A binder at this site on Mycoplasma L-threonylcarbamoyladenylate synthase had to meet a surface of mixed chemistry. Lysines and arginines, whose charges are costly to bury without a partner, lay close to nonpolar strand residues and to loops with exposed backbone groups. The structures described here were computed, and every outcome rests on a prediction of the interface, with no affinity measured.

Target sequence: MIEAWIKEIKSGKAAIIATDSVFGIISKDKDLIYSLKKRPKEKQLILFISSASELPSPIPKDLEELVTSRWPGTFTIIYKGQGYRVPESNLLIKILKKTGPLWSSSANLSGEPVVKDLEEAKSIFGEGILYIKGDVVPTGTPSTIYDYDNKKLVRK

Starting binder sequence: QKSLAELSEEEFFELFKRFAKSFDVGDLSEIYRYMKSKGKEEFYDAIYDALERNDDAEKQRLVREFKN

A model of the two together, with the target as the first chain:
């Protein structure tokens, strides 16, 4: 089951999956996420990664210390202009270890509420993508955002 | 779609309010980086704190001051 999902994601398919925050859209194909969400291209996406070792090297020591105490979790950093997070989901981390980093965003059409479950997601996003229940119940809490480049806590 | 610079005070205020609760990291970061690019990042904290207190009058005052 997970091996089939990993294979499809590596081939470029998007997936809808429960995360520790909300239901999310993940893909190796950034443009596909923008298309599915009808999201303006100037709005950033974050990368889900499996561990801090996937951050652009060399990793500053204070950044490594910061994320080690907070990841996995609903803690997003912006580093070298790109947002990163290690989600608190064993299933997602297993997928990420095999696929590498995945682009991610909330599971909604741009400007609309995030989906509450996979049934709603299927009615909105339709066929041709994966629908994975996941191993966690989303908290519904947006992530903390720390902009490391500017040393700024953007959202508590 | 309008850029942040093209928004009226009211539009910017409502966008900030909506983005403060957004599950999309790019939304709120976009506002912060915009305000920083104008050399006025101190208004970001003041507006964000006023939003957390539900102080609508202070939010509107700060947005007006930022835009001027």
């Amino acid at each position: 089951m997970i091996e089939a999902w990993i294979k499809e994601i590596k081939s470029g398919k998007a997936a809808i999956i429960a995360t520790d925050s909300v239901f999310g859209i993940i893909s190796k194909d950034k443009d596909l996420i923008y298309s599915l969400k009808k999201r303006p291209k100037e709005k950033q996406l974050i990368l889900f990664i499996s561990s801090a070792s996937e951050l652009p090297s060399p990793i500053p020591k204070d950044l490594e210390e910061l994320v080690t105490s907070r990841w996995p979790g609903t803690f997003t950093i912006i580093y070298k202009g790109q947002g990163y997070r290690v989600p608190e989901s064993n299933l997602l981390i297993k997928i990420l270890k095999k696929t590498g980093p995945l682009w991610s965003s909330s599971a909604n059409l741009s400007g609309e509420p995030v989906v509450k479950d996979l049934e709603e997601a299927k009615s909105i996003f339709g066929e041709g993508i994966l629908y994975i229940k996941g191993d966690v119940v989303p908290t519904g809490t947006p992530s903390t955002i720390y902009d490391y480049d500017n040393k700024k806590l953007v959202r508590k | 779609q309008k850029s942040l610079a093209e928004l009226s005070e009211e539009e910017f205020f409502e966008l900030f309010k909506r983005f403060a609760k957004s599950f999309d990291v790019g939304d709120l970061s976009e506002i912060y980086r915009y305000m920083k690019s104008k050399g006025k990042e101190e208004f970001y904290d003041a507006i964000y704190d006023a939003l957390e207190r539900n102080d609508d009058a202070e939010k509107q005052r700060l947005v007006r001051e930022f835009k001027n």

The starting design was a helical minibinder of 68 residues. Its loop residues F23 and D24 led into helix 2, where V25 and L28 rested on the target's strands, and helix 3 lay against the target's C-terminal residues. Each mutant was built from, and compared with, the best design up to that point, called the working design.

## R33Y

R33Y gave a better predicted binder. In helix 2, the arginine had formed salt bridges with target D147 and D149. Tyrosine gave these up, but lay against target I78 and D147 and hydrogen bonded to the latter. A ring with a hydroxyl may suit this border between nonpolar and acidic surface. Elsewhere, binder D24 gained a hydrogen bond to the backbone of target S106, binder E41 paired with target K152, and binder Y32 left target N150. This became the working design.

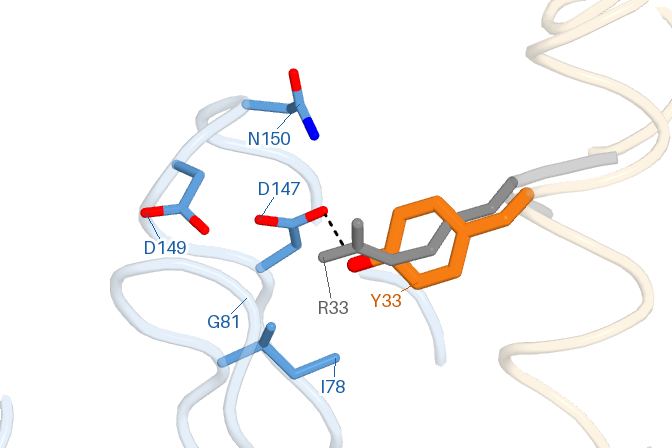
R33Y near target I78, D147 and D149, with the old side chain in gray, the new one in orange and target residues in blue. Throughout, dashed lines are the polar contacts of just the one model drawn; the discussion ignores those that don't recur across predictions.

## D24E/E30K/K36P

D24E/E30K/K36P was predicted to destabilize the complex severely and was dropped. No reliable binding mode emerged. Binder D24 had bridged target K37 and R39 and hydrogen bonded to S105 and S106, an arrangement that a longer acid might not fit. E30K turned a partner of target K43 into a like charge, and K36P put a helix breaker into helix 2. Any of these could have been responsible.

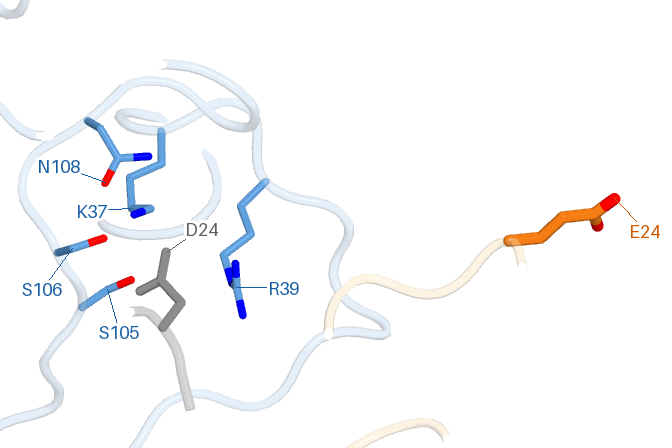
D24E laid onto the earlier design's pose, near target K37, R39, S105 and S106.

## E41S/E42D

E41S/E42D was expected to enhance affinity greatly, and both helix 3 mutations were kept. Serine only grazed target K152, with which E41 had formed a salt bridge, and position 42 had no lasting contact before or after. Binder Y32 now packed and hydrogen bonded with target D147, while Y33 lost its hydrogen bond there, and binder K36 settled against target N150. The benefit may have come from this rearrangement, but neither mutation could be credited alone.

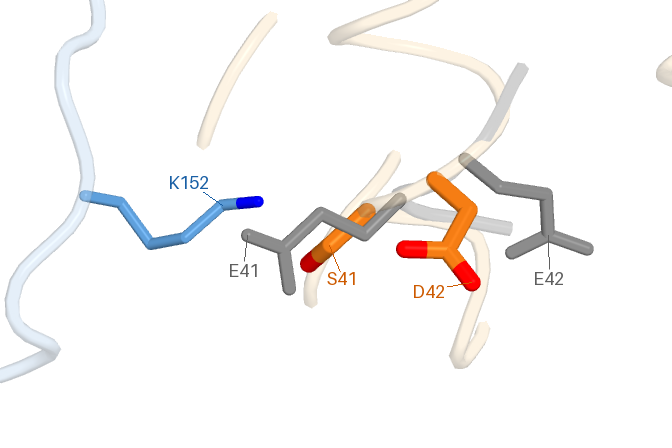
E41S and E42D with target K152.

## G26K

G26K made a far poorer predicted binder and was set aside. The helix 2 glycine had sat just within reach of target R39, K43 and Q44, and with lysine the binder could not be placed with confidence. A long cationic side chain probably met both crowding and repulsion there.

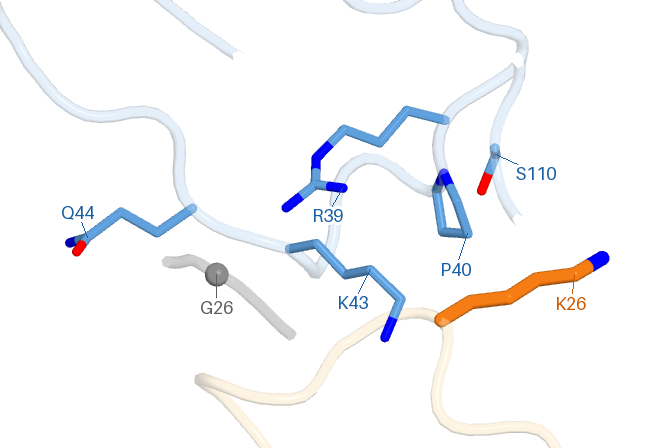
G26K laid onto the earlier design's pose, near target R39, K43 and Q44.

## Y32F/E52W

Y32F/E52W was expected to reduce affinity sharply, so the working design stood. F32 still lay on target K152 and V154 but lost both the packing and the hydrogen bond to D147, although binder Y33 regained its own bond to that aspartate. In helix 3, W52 found no steady partner where glutamate had brushed target K156, and binder Y48 lost its hydrogen bond to the K156 backbone. The missing hydroxyl was a plausible cause, though the tryptophan may have contributed.

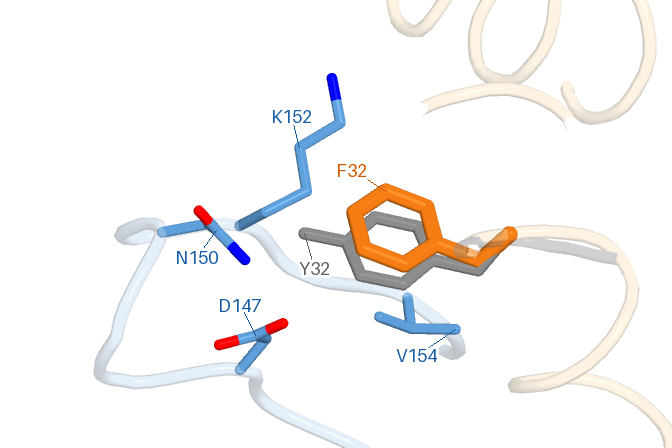
Y32F beside target D147, K152 and V154.

## F23Y/Y32L

With F23Y/Y32L, the complex was predicted to be strongly destabilized, and neither mutation was retained. The model gave no dependable pose. Binder F23 had nestled among target V22, V114, G140, T141 and P142, where an added hydroxyl might not fit. Leucine at 32 could supply neither an aromatic face nor a hydrogen bond to target D147. The two effects could not be separated.

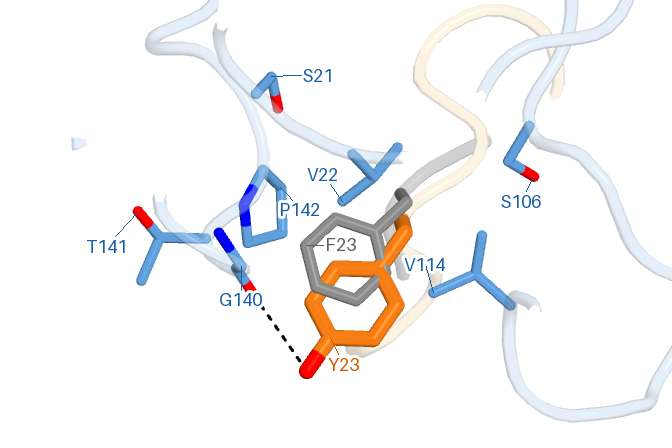
F23Y among target V22, V114, G140, T141 and P142.

## L28F/Y33F/E52S

L28F/Y33F/E52S was a much poorer predicted binder and went no further. Its placement on the target was uncertain. Binder L28 had packed against target V154 and R155, whereas Y33 by now only skimmed target I78 and D147, as E52 did K156. Crowding by a rigid ring at 28 was therefore a reasonable suspect, though unproven.

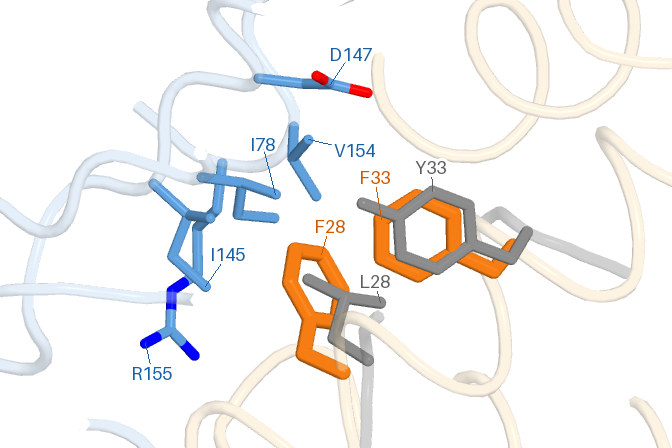
L28F and Y33F near target I78, D147, V154 and R155.

## A20Q/V25I

A large drop in affinity was expected for A20Q/V25I, which was discarded. At position 20 in helix 1, the backbone hydrogen bond to target R155 disappeared. I25 kept target I46 and I145 but exchanged T76 for Q44. Binder D24 also lost its packing on target R39 and a hydrogen bond to S106, and binder E30 lost its salt bridge to target K43. Extra bulk at either position may have shifted the binder in its seat.

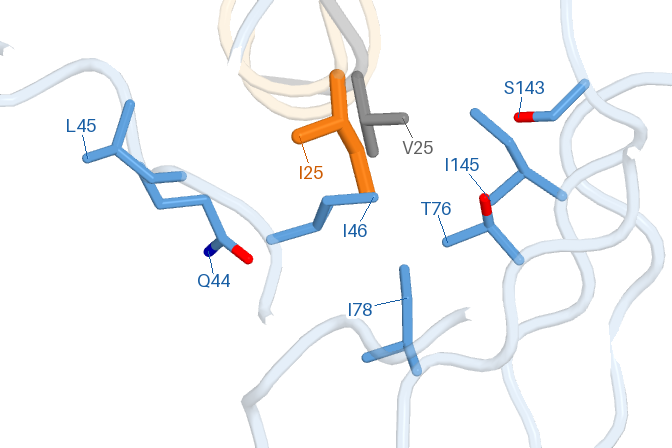
V25I with target Q44, I46, T76 and I145.

## Q1E/L28Y

Q1E/L28Y was predicted to destabilize the complex greatly and was not adopted. No credible pose was found. Binder Q1 had no persistent contact in the working design, which pointed toward the loss of leucine's fit against target V154 and R155. Both aromatic replacements at 28 had now fared badly, although each came with other mutations.

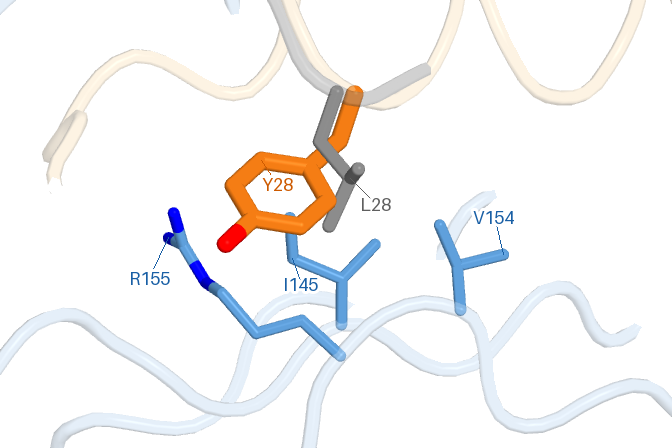
L28Y next to target I145, V154 and R155.

## F19Y/K36L

F19Y/K36L was expected to enhance affinity and became the working design. In helix 1, F19 had only glancing contact with target K43 and R155, whereas tyrosine hydrogen bonded to K43. In helix 2, leucine drew back from target N150, against which lysine had packed. The new hydroxyl offered a natural explanation, but leucine's helix propensity or the removal of a positive charge could also have helped.

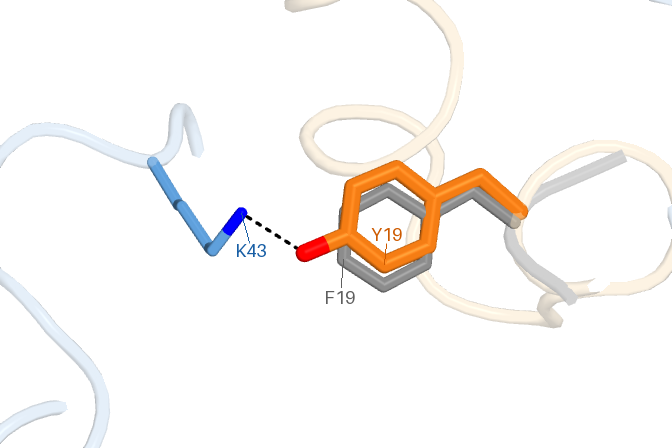
F19Y with target K43.

## F23H/S29L

F23H/S29L left predicted affinity essentially unchanged and was not carried forward. Histidine stayed on target V22 and P142 and hydrogen bonded to the G140 backbone, but no longer packed on V114, G140 or T141. In helix 2, L29 reached target I78, where serine had made no steady contact, while binder V25 lost target T76. Gains and losses may have cancelled.

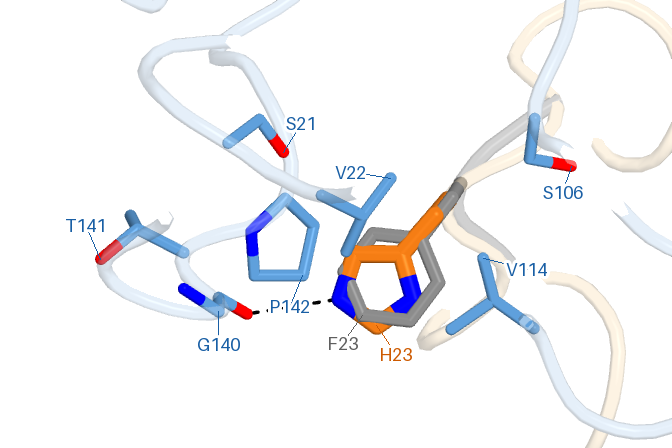
F23H near target V22, V114, G140 and P142.

## V63I

V63I was neither a better nor a poorer predicted binder to any clear degree, and valine was retained. Neither side chain engaged the target from this position in helix 4, consistent with a conservative change away from the interface.

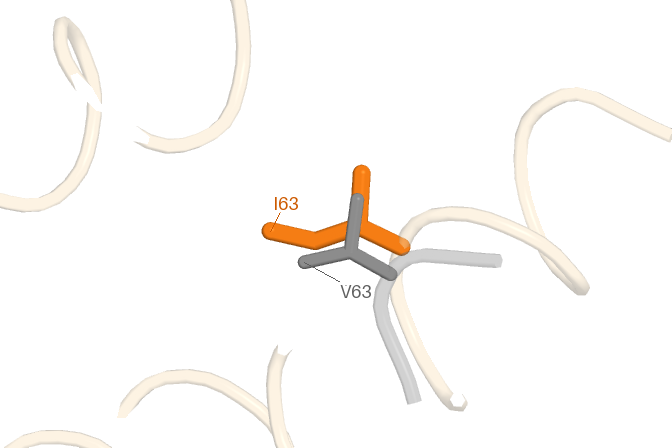
V63I, with no target residue close enough to be drawn.

## D24L

D24L was expected to reduce affinity and was rejected. Leucine still packed on target R39, but the salt bridges to K37 and R39 and the hydrogen bonds to S105 and S106 were gone. A new backbone hydrogen bond between binder G26 and target Q44 did not make up for them. Since leucine is roughly aspartate's shape, this single mutation suggested that the carboxylate itself mattered.

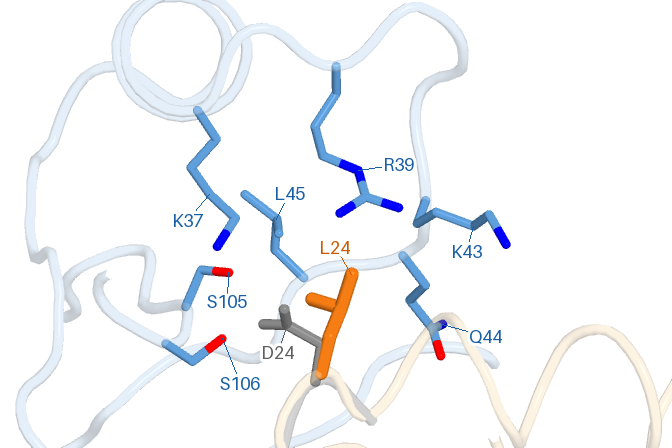
D24L facing target K37, R39, S105 and S106.

## D24F/V25R

D24F/V25R produced a far poorer predicted binder, and the working design was kept. The mutant had no convincing docked position. Phenylalanine removed the carboxylate from its cationic, polar surroundings, while arginine brought a large charged group to where valine had fitted against target I46, T76 and I145. Both looked chemically mismatched, though their shares of the loss were unknown.

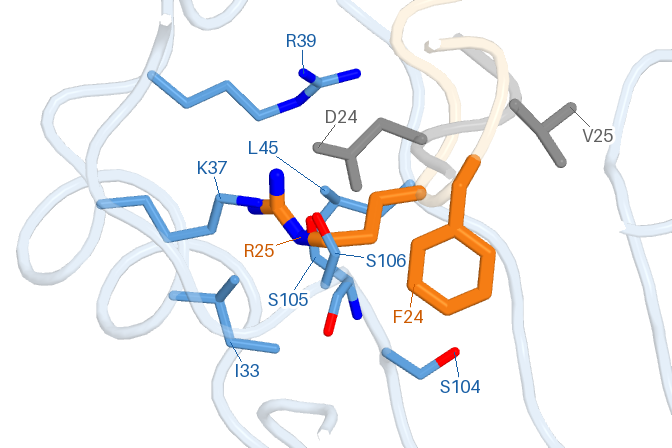
D24F and V25R laid onto the earlier design's pose, near target K37, R39, S105 and S106.

## S29L

On its own, S29L was predicted to destabilize the complex heavily and was not kept. Serine had no regular target contact to lose, yet the mutant could not be confidently positioned. The same leucine had been tolerated alongside F23H, so its effect seemed to depend on the residue at 23. The contacts did not show why.

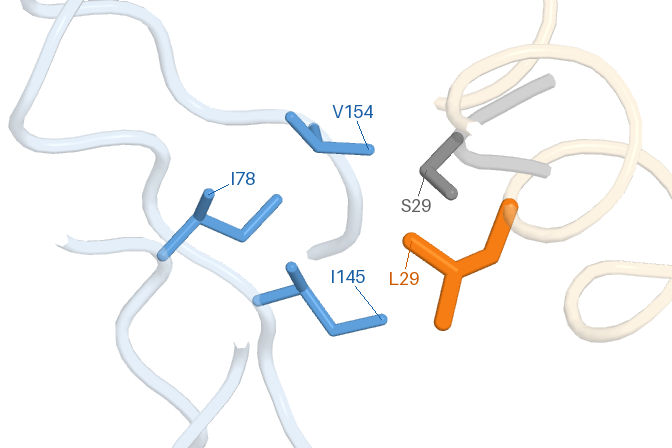
S29L near target I78, I145 and V154.

## F23K

F23K was expected to reduce affinity substantially and was abandoned. Lysine kept target P142 but left V22, V114, G140 and T141, instead packing on R155 and bonding to it through its backbone. Binder A20 and S22 lost their own backbone bonds to target R155, and binder D24 lost target K37. New contacts from binder L36 to target N150 and binder D42 to target K152 did not compensate. A flexible cation apparently could not hold the loop as a ring did.

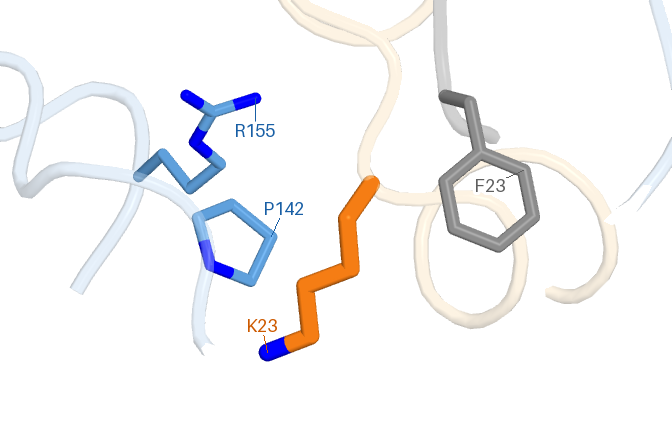
F23K with target P142 and R155, the old binder laid onto the new pose.

## F13A/F23H/S29L

F13A/F23H/S29L was a better predicted binder, and all three mutations were adopted. H23 packed on target V22, V114 and P142 and hydrogen bonded to the G140 backbone, while L29 met target I78. Binder D24 gave up its packing on target R39 and its hydrogen bonds to S106. Because F23H/S29L had been neutral on the same background, F13A made the difference in this context. Position 13 in helix 1 had no steady target contact either way, so the effect was presumably indirect, perhaps through the binder's own packing.

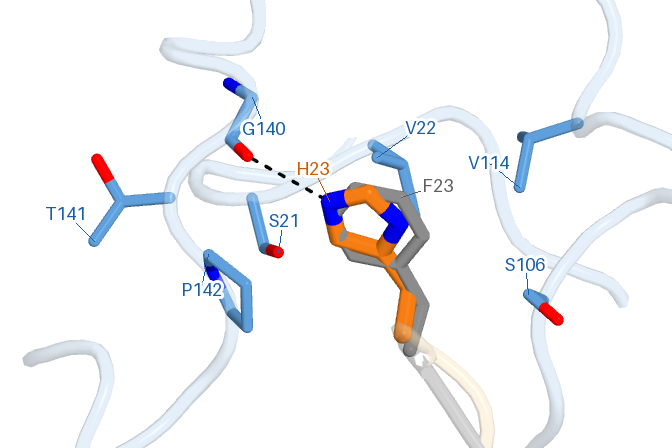
F23H with target V22, V114, G140 and P142.

## The resulting design

The best design overall carried F13A/F19Y/F23H/S29L/R33Y/K36L/E41S/E42D. It was a far better predicted binder than the starting design, and its interface was modelled with confidence.

Final binder sequence: QKSLAELSEEEFAELFKRYAKSHDVGDLLEIYYYMLSKGKSDFYDAIYDALERNDDAEKQRLVREFKN

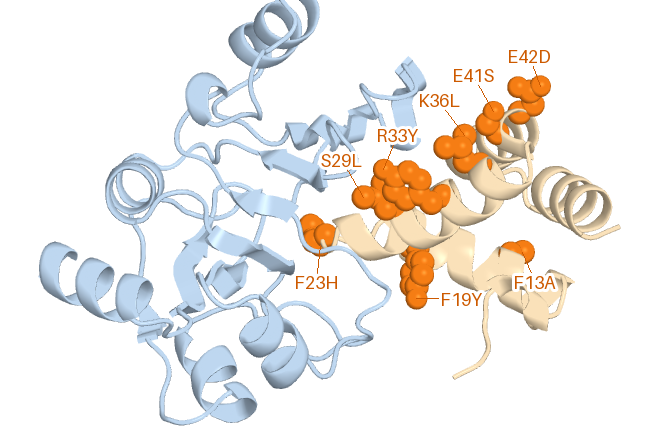
The whole final complex, with the target in pale blue, the binder in pale orange and side chains that differ from the start as orange spheres.

## What the predictions favored

The predictions favored an interface centered on binder positions 23 to 28. Position 23 suited a ring, phenylalanine or (alongside L29) histidine, against target V22, V114 and P142. Position 24 called for aspartate facing target K37, R39 and S105. The best designs kept compact aliphatic residues at 25, on target I46, T76 and I145, and at 28, on target V154 and R155, with glycine at 26.

Around this center, acids at binder 27, 30 and 45 paired with target R39, K43 and K152. Tyrosines combined packing with hydrogen bonding: binder Y19 at target K43, Y32 at D147, and Y44 and Y48 along the target's C-terminal backbone. Binder A20 and S22 held target R155 through their backbones. Several of these residues were never varied alone, so their roles were inferred from the structures. Salt bridges from binder 33 and 41 were dispensable.

The clearest things to avoid were lysine at binder 23 or 26, a nonpolar residue at 24, and leucine at 29 without H23. Larger residues at 20, 25 or 28 and loss of the hydroxyl at 32 were also disfavored, although these were seen only in combination with other mutations.